# Mutating an antibody Fv against an NlpC/P60 protein

The target is an NlpC/P60 domain-containing protein from the Parcubacteria group.

Target sequence: MNKNKKIKKILGVAESFIGKPYKYGAYLGNQNNYKEFDCSSLIQSIYEKIGVNLPGSSVLQATKGREVKNIKNLKPGDLIFFEGTKGHYWHKKFKGKKIYIGHVALYVGDGKIIDAEEDRGDVNKLELKSLIARKFYNIVLIKRIL

Starting heavy and light chains, each numbered sequentially: VH: DVQLQESGPSLVKPSQTLSLTCSVTGDSITSRAWSWIRKFPGNRLEYMGYVRRRGETFYNPSLKSRISITRDTSKNQYYLDLNSVTTEDTATYYCANTGLRYWGQGTLVTVSA VL: DIVLTQSPATLSVTPGNSVSLSCRASQSVEKFLHWYQQKSHESPRLLIKYTTQLLSGIPSRFSGSGSGTDFTLSINSVETEDFGMYFCQQSLLSPRTFGGGTKLEIK

Predicted complex (target, then binder):
């Protein structure tokens, strides 16, 4: 499957998960019949459908792929990582600053993301601007897997 | 399957604190965010507030000085405390997850002298 | 606070006929508008999320439409089990708010 077909598949799979409930610690979707997700297991389950096995936490997912340095260069399929309040941080990337990765979302184009999100309680598609306007959602890293 | 059950007194006197328990089965309460909603006589619903899985709380500003939502993770329960109640707090109280997908059965609390 | 105004307050219908229930928001809630059914002595039941997304297990005769400030819940060929209260709810702006409800009753 070429890169463009893989990206289209990722977007279609992500759309199919809209409305599924949020549950922290939800297992990889095929193990629970894709009934529930947390932020990182959603990403795992989407990429698994194209044969890419990503790790089970957002912190470890942030170590994969190539960095996209400028938000203007976002492309569908990119992973956007957000600062959390506790957890692991990528200190080498951030020159020793204490930055916790607490959330990950899939960029789906046109300024929109799909994520599994705790306050909302489900998987949905929304404007990236709306997410970053919320308390706790500062972008700290963007990664391209494909 | 996630199940929620409200418990607590059905009658509370004015000026007292209304205290309710939500017992959750089928999940750990640390796996989701959990909310309290109430329905007044006359069918008006109010989203009272919620607690995130790590304990942060968010309250409806109309209730902010009176409301407290707390948890006991060892009992898999979360709680509503509403201080200084009046007869206007008479309502059916529901616990639910923040997505309002899973609801308790509701418990009627009457505030009366 | 975002006020959601539901109309009509009461809607009488003969089973087999179709109905539309209105929900209007005091300012745009984009697509962050949800619909619930509540029958007597039951808790609310989520029917539709995000304007149009029908929940698993909800009959296909239910559908939602709209955006911004004007939203509609449609029920094609109402069945006797559909009678009860219907509420809209917005989740874009804090605090989250509900409409006043529409009672769907048998004519």
């Amino acid at each position: 499957m070429n890169k463009n077909k893989k990206i289209k598949k990722i977007l279609g799979v992500a759309e199919s998960f809209i409305g599924k409930p949020y549950k922290y610690g939800a297992y990889l979707g095929n193990q629970n019949n894709y009934k529930e997700f947390d932020c990182s297991s959603l990403i795992q389950s989407i990429y698994e459908k194209i044969g890419v096995n990503l790790p089970g936490s957002s912190v470890l997912q942030a170590t994969k792929g190539r960095e996209v340095k400028n938000i203007k260069n976002l492309k569908p399929g990119d992973l956007i990582f957000f600062e959390g309040t506790k957890g692991h941080y990528w200190h080498k990337k951030f020159k020793g600053k204490k930055i916790y990765i607490g959330h990950v979302a899939l960029y789906v184009g046109d300024g929109k993301i799909i994520d599994a999100e705790e306050d909302r309680g489900d998987v949905n598609k929304l404007e990236l601007k709306s997410l970053i306007a919320r308390k706790f959602y500062n972008i700290v890293l963007i990664k391209r897997i494909l | 399957d996630v199940q929620l059950q409200e418990s607590g007194p059905s009658l509370v006197k004015p000026s007292q604190t209304l205290s309710l328990t939500c017992s959750v089965t089928g999940d750990s309460i640390t796996s989701r965010a959990w909310s309290w909603i109430r329905k007044f006589p006359g069918n008006r619903l109010e989203y009272m507030g919620y607690v995130r899985r790590r304990g942060e709380t968010f309250y409806n500003p109309s209730l902010k000085s009176r409301i407290s939502i707390t948890r006991d993770t060892s009992k898999n329960q979360y709680y509503l405390d509403l201080n200084s109640v009046t007869t206007e707090d008479t309502a059916t109280y529901y616990c639910a997850n923040t997505g309002l997908r899973y609801w308790g059965q509701g418990t009627l609390v009457t505030v009366s002298a | 606070d975002i006020v959601l105004t539901q109309s009509p307050a009461t809607l009488s219908v003969t089973p087999g006929n179709s109905v539309s229930l209105s929900c209007r928001a005091s300012q745009s809630v984009e697509k962050f508008l949800h619909w619930y059914q509540q029958k007597s002595h039951e808790s609310p039941r989520l029917l539709i999320k995000y304007t149009t997304q029908l929940l698993s297990g909800i009959p296909s005769r239910f559908s939602g439409s709209g955006s911004g400030t004007d939203f509609t819940l449609s029920i094609n060929s109402v069945e006797t089990e559909d009678f009860g209260m219907y509420f809209c709810q917005q989740s874009l702006l804090s605090p989250r708010t509900f409409g006043g409800g529409t009672k769907l009753e048998i004519k």

All structures and outcomes here are computed predictions, and none has been tested in the lab.

## Trial 1: heavy p.Arg52Tyr

Heavy Arg52, in CDR-H2, forms salt bridges with target Glu118 and Asp119 and rests against target Phe136. With tyrosine there, the modelled complex seems far more loosely bound. No reliable pose emerges, but losing a positive charge beside two carboxylates is a plausible cause.

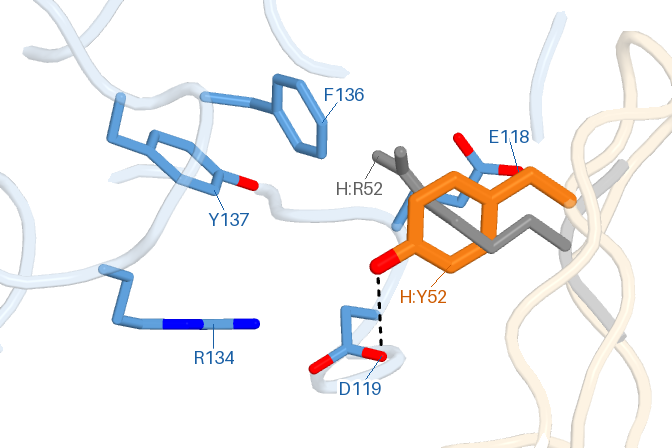
Heavy p.Arg52Tyr near target Glu118, Asp119 and Phe136, with the old side chain gray, the new one orange and target residues blue. Throughout, dashed lines are the polar contacts of just the one model drawn; a bond that most other predictions lack is treated as absent in the text.

## Trial 2: heavy p.Arg52Lys + heavy p.Thr98Lys

Heavy Arg52 changes again, along with heavy Thr98 in CDR-H3, which hydrogen-bonds to the backbone of target Glu118 and Asp119. Against the baseline, still the starting design, the pair sharply lowers predicted affinity. The binding geometry is again uncertain. Lysine may not reproduce arginine's broad, hydrogen-bonding tip, though either mutation could be responsible.

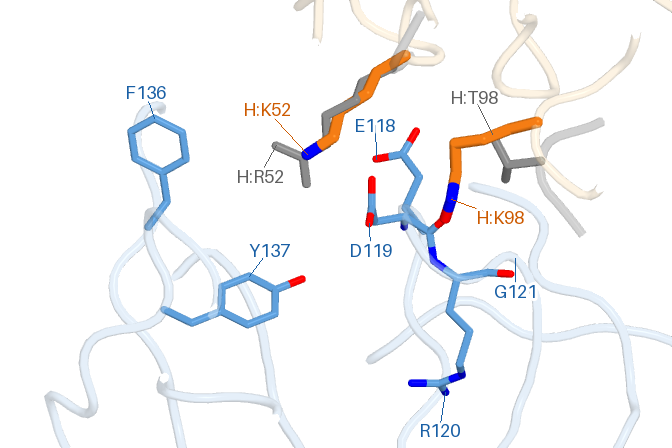
Heavy p.Arg52Lys + heavy p.Thr98Lys near target Glu118, Asp119 and Arg120.

## Trial 3: heavy p.Trp34Phe

Heavy Trp34, in CDR-H1, has no lasting contact with the target. Were the binder to take on phenylalanine, the expected result would be improved binding. This becomes the baseline.

Heavy Phe34 makes no steady contact either. Elsewhere, heavy Glu56 meets target Thr85 and light Glu30 bonds to the backbone of target Glu127, while heavy Asp27 loses its salt bridge to target Lys23. The smaller ring may let the loops settle differently.

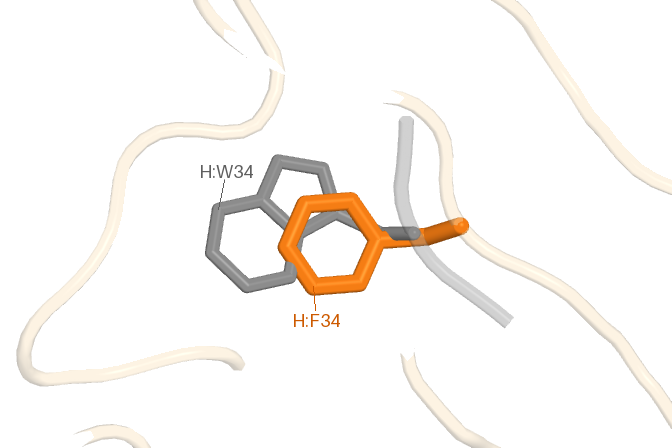
Heavy p.Trp34Phe, with no target residue close enough to draw.

## Trial 4: heavy p.Arg53Leu

Heavy Arg53, in CDR-H2, lies against target Tyr24 and holds target Glu118 through a salt bridge and a backbone hydrogen bond. The variant's predicted affinity, set against the baseline, comes out about even, so arginine stays. Leucine keeps the backbone bond and adds contact with target Tyr22, which may offset the lost salt bridge.

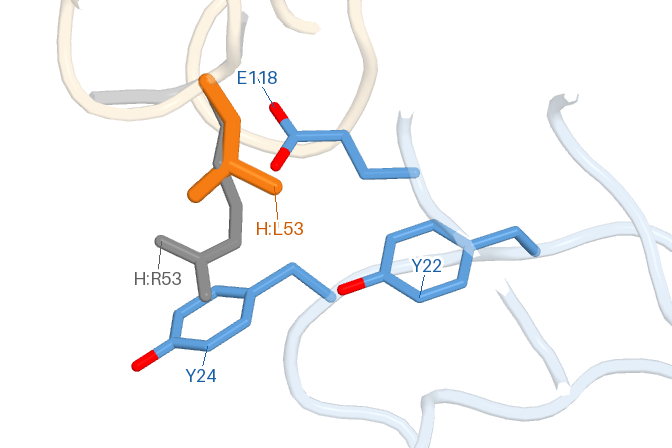
Heavy p.Arg53Leu beside target Tyr22, Tyr24 and Glu118.

## Trial 5: heavy p.Arg52His + light p.Tyr50His

Heavy Arg52 bridges the target's acidic pair, while light Tyr50, in CDR-L2, bonds to target Asp122 and leans on target Asn124. The two histidines likely make this a much looser binder than the baseline, the prediction suggests.

Heavy His52 only grazes target Glu118, and light His50 bonds to target Asn124 instead. CDR-H1 also loses its bonds to the target backbone. Shorter, mostly neutral histidine probably serves the carboxylates poorly, but the two effects cannot be separated.

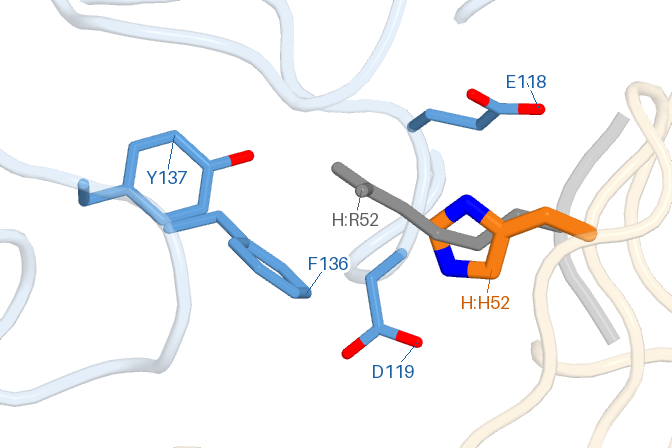
Heavy p.Arg52His near target Glu118, Asp119 and Phe136.

## Trial 6: heavy p.Arg53His

This trial returns to heavy Arg53, which touches target Tyr24 and pairs with target Glu118. With histidine, the modelled complex seems more tightly bound, and the mutation joins the baseline.

Heavy His53 keeps the packing and backbone bond, and replaces the salt bridge with a hydrogen bond to target Glu118. Heavy Arg52 also loses its bridge to that glutamate. A compact polar ring may suit a site that is part aromatic, part acidic.

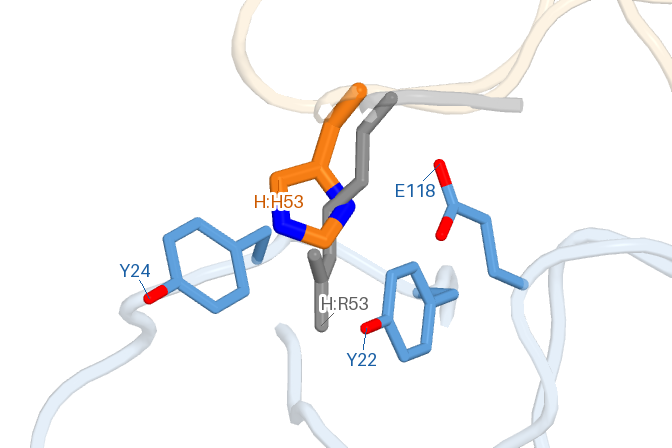
Heavy p.Arg53His beside target Tyr22, Tyr24 and Glu118.

## Trial 7: heavy p.Arg32Leu + heavy p.Arg54Gln

Heavy Arg32, in CDR-H1, engages three target residues: Glu36 by a salt bridge, Tyr22 by a bond to its backbone, and Lys23 by packing. Heavy Arg54 only brushes target Tyr24 and Lys86. Relative to the baseline, the pair lowers computed affinity.

Heavy Leu32 retains just the packing, and heavy Gln54 stays peripheral. Arginine's lost polar contacts are the likelier cost, even though heavy Asp27 regains its bridge to target Lys23.

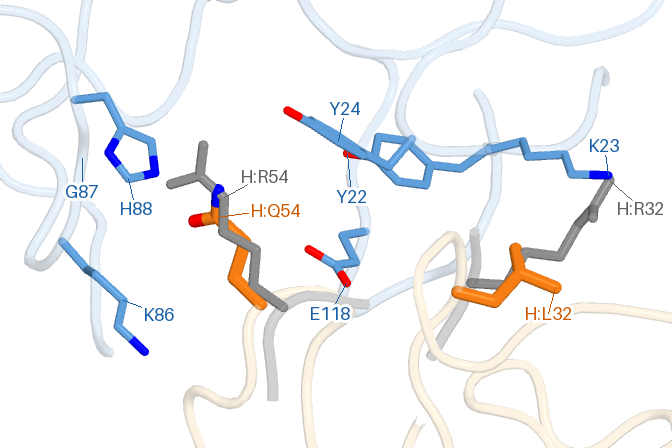
Heavy p.Arg32Leu + heavy p.Arg54Gln near target Tyr22, Lys23, Tyr24 and Lys86.

## Trial 8: heavy p.Ser31Thr

Heavy Ser31, in CDR-H1, touches target Lys23 and bonds backbone to backbone with target Tyr24. Were threonine to replace it, the expected result would be essentially no change in binding, so serine stays. Both contacts persist, probably because a main-chain bond is largely indifferent to an extra methyl group.

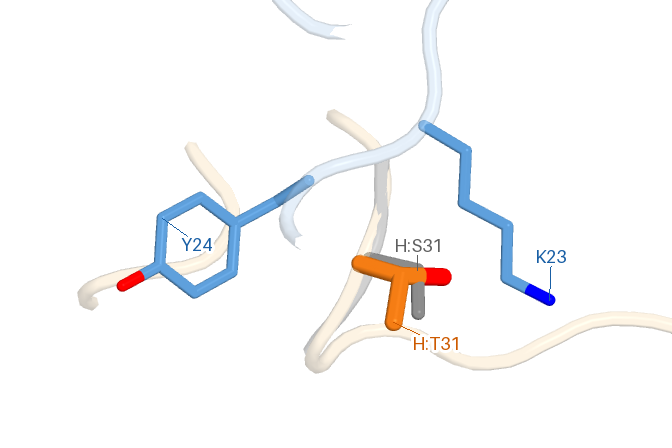
Heavy p.Ser31Thr beside target Lys23 and Tyr24.

## Trial 9: heavy p.Tyr50Trp + light p.Leu92Met

Heavy Tyr50, in CDR-H2, hydrogen-bonds to target Asp119. Light Leu92, in CDR-L3, touches target Ser130 and bonds through its backbone to target Arg134. The variant's predicted affinity comes out far behind the baseline.

Both new residues pack against the target, but neither keeps its hydrogen bond. Heavy Arg52 switches its salt bridge from target Asp119 to Glu118, and light Arg96 takes over the aspartate. The bulky indole may disturb this network, though methionine could share the blame.

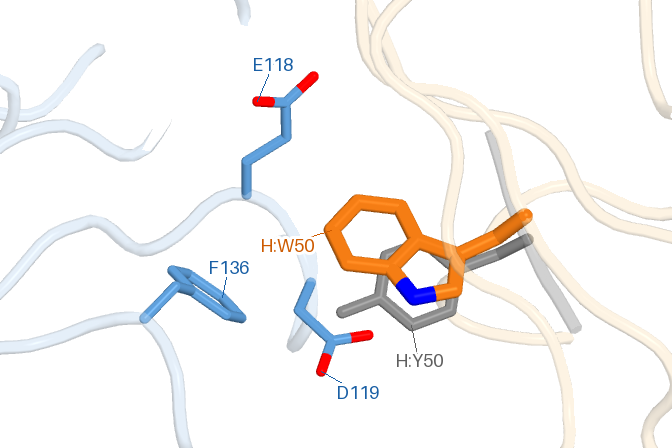
Heavy p.Tyr50Trp near target Glu118, Asp119 and Phe136.

## Trial 10: heavy p.Thr98Val

Heavy Thr98 hydrogen-bonds to the backbone of target Asp119. Valine is predicted to make the binder neither noticeably tighter nor looser, and is not kept. It sits against that aspartate, while light Tyr50 gains contact with target Arg120. Threonine's compact shape may matter more than its hydroxyl.

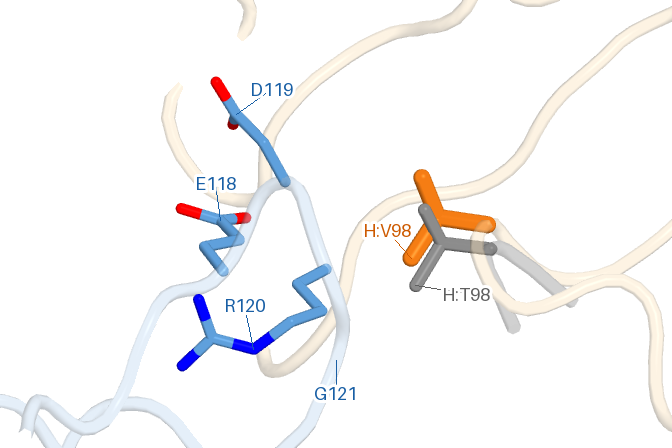
Heavy p.Thr98Val near target Asp119, Arg120 and Gly121.

## Trial 11: heavy p.Arg52Leu + light p.Lys31Tyr

Heavy Arg52 now forms a salt bridge with target Asp119 and a hydrogen bond with target Tyr137. Light Lys31, in CDR-L1, bonds to target Asn124. With both mutations, the computed complex seems much more loosely bound.

Light Tyr31 keeps its bond and adds contacts with target Lys125, whereas heavy Leu52 offers the acidic pair only hydrocarbon. Given trial 1, the missing arginine is the main suspect.

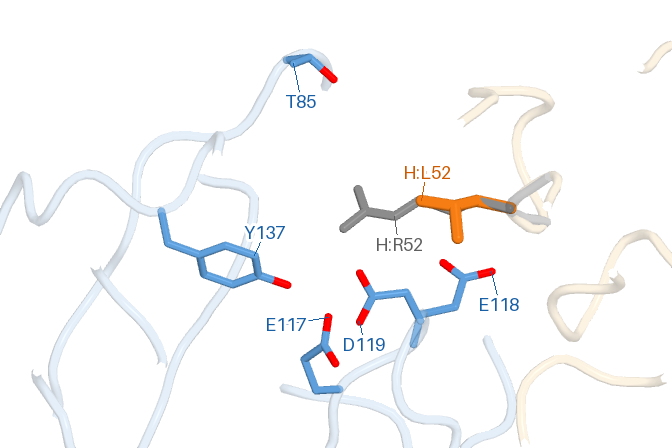
Heavy p.Arg52Leu near target Glu118, Asp119 and Tyr137.

## Trial 12: light p.Phe32Glu

Light Phe32, in CDR-L1, nestles against target Arg120 and Leu126. Compared with the baseline, glutamate lowers predicted affinity. It gains a salt bridge to target Arg134, but the ring's packing disappears and hydrogen bonds elsewhere rearrange. The charge pair apparently cannot repay the lost nonpolar contact.

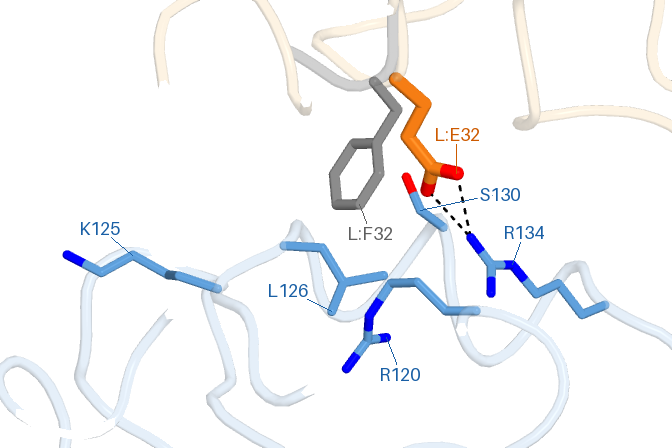
Light p.Phe32Glu among target Arg120, Leu126 and Arg134.

## Trial 13: heavy p.Ala33His + heavy p.Glu56Tyr

Heavy Ala33, in CDR-H1, abuts target Glu118, and heavy Glu56, in CDR-H2, bonds to target Thr85. Were the binder to adopt both mutations, the expected result would be a large loss of binding.

Heavy His33 contacts target Glu118 and Asp119, and heavy Tyr56 shifts to target Lys86. Heavy Arg52 and Thr98 also lose hydrogen bonds. Crowding near the acidic pair, the lost bond to target Thr85, or both could be responsible.

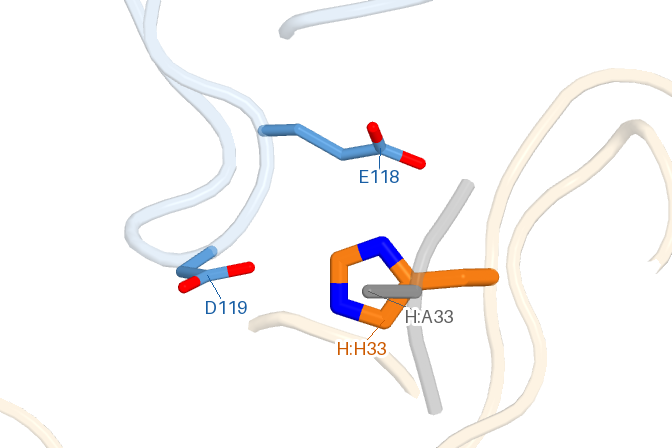
Heavy p.Ala33His beside target Glu118 and Asp119.

## Trial 14: heavy p.His53Met + light p.Leu93Ile

Heavy His53 touches target Tyr24 and bonds to target Glu118, while light Leu93, in CDR-L3, skims target Ser130 and Ala133. The variant's modelled affinity falls far behind the baseline.

Heavy Met53 loses the side-chain hydrogen bond, and light Ile93 has no stable contact. Yet methionine's contacts resemble those of the tolerated leucine in trial 4, so they do not explain a drop this large.

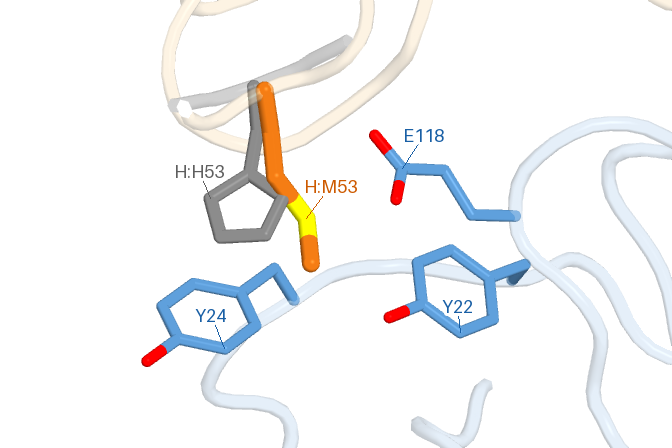
Heavy p.His53Met beside target Tyr22, Tyr24 and Glu118.

## Trial 15: heavy p.Thr98Glu

Heavy Thr98 still bonds to the backbone of target Asp119. Glutamate is predicted to give a looser binder than the baseline. It gives up that bond and touches target Gly121, while heavy Arg32 loses its bridge to target Glu36. Valine sheds the same bond harmlessly, so extra length or negative charge is the likelier problem.

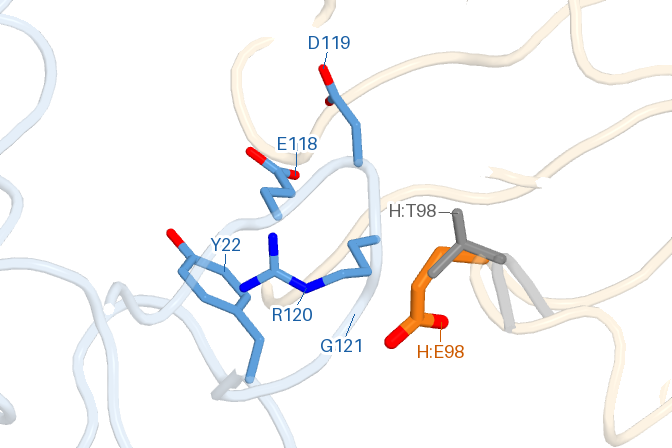
Heavy p.Thr98Glu near target Glu118, Asp119 and Gly121.

## Trial 16: light p.Tyr50Leu

Light Tyr50 lies across target Asp122 and Asn124, hydrogen-bonding to the former. With leucine, the modelled complex seems more loosely bound. The new side chain scarcely reaches target Asn124, suggesting that this polar patch benefits from tyrosine's length and hydroxyl.

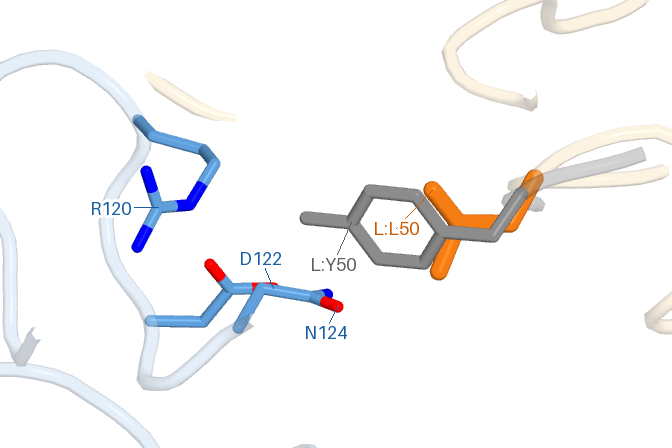
Light p.Tyr50Leu near target Arg120, Asp122 and Asn124.

## Trial 17: heavy p.Gly99Gln + light p.Ser94Asp

Heavy Gly99, in CDR-H3, just grazes target Arg120, and light Ser94, in CDR-L3, has no steady partner. Against the baseline, the pair raises predicted affinity, and both are kept.

Heavy Gln99 rests on target Gly121 and bonds to target Asp122, while light Asp94 brushes target Arg134. CDR-H2 also gains contacts with target Lys135 and Phe136. Glutamine probably fills unused space and aspartate may add charge attraction, but neither is tested alone.

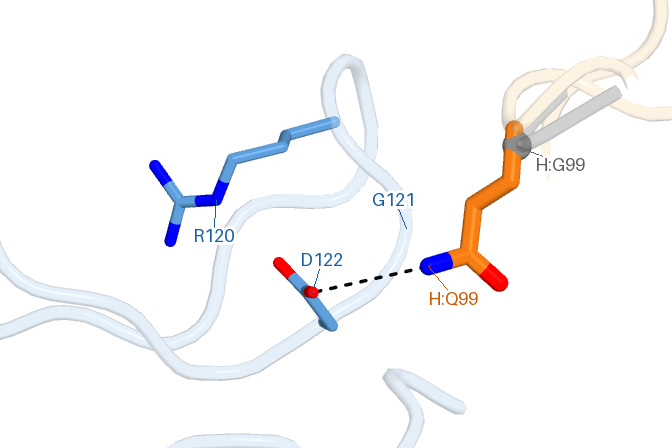
Heavy p.Gly99Gln beside target Arg120, Gly121 and Asp122.

## The resulting design

The best design carries heavy p.Trp34Phe + heavy p.Arg53His + heavy p.Gly99Gln + light p.Ser94Asp. It is predicted to bind far better than the start, with a confidently modelled interface.

Final sequences: VH: DVQLQESGPSLVKPSQTLSLTCSVTGDSITSRAFSWIRKFPGNRLEYMGYVRHRGETFYNPSLKSRISITRDTSKNQYYLDLNSVTTEDTATYYCANTQLRYWGQGTLVTVSA VL: DIVLTQSPATLSVTPGNSVSLSCRASQSVEKFLHWYQQKSHESPRLLIKYTTQLLSGIPSRFSGSGSGTDFTLSINSVETEDFGMYFCQQSLLDPRTFGGGTKLEIK

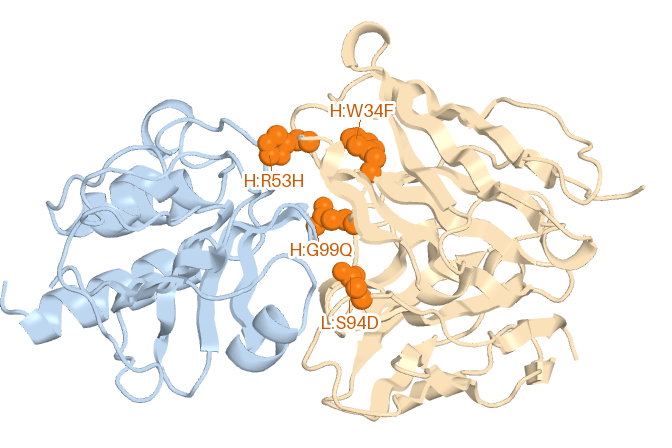
The final complex, with the target pale blue, the binder pale orange and the changed side chains as orange spheres.

## What this target wants

The predictions favor an interface centered on target Glu118 and Asp119, held by heavy Arg52. Every variant lacking that arginine fares far worse, though only tyrosine is tested alone. Around it, they favor histidine at heavy 53 and a compact, neutral residue at heavy 98. Heavy Arg32, Ala33, Tyr50 and Glu56 seem worth keeping, on the weaker evidence of paired mutations.

Further along, they favor light Tyr50 as a hydrogen-bonding ring at target Asp122, and light Phe32 as a nonpolar ring against target Arg120 and Leu126. Heavy Gln99 and light Asp94 help as a pair, and heavy Phe34 seems to help indirectly.

The changes to avoid are extra bulk or negative charge beside the acidic pair, and trading a well-packed aromatic ring for a salt bridge or a shorter side chain.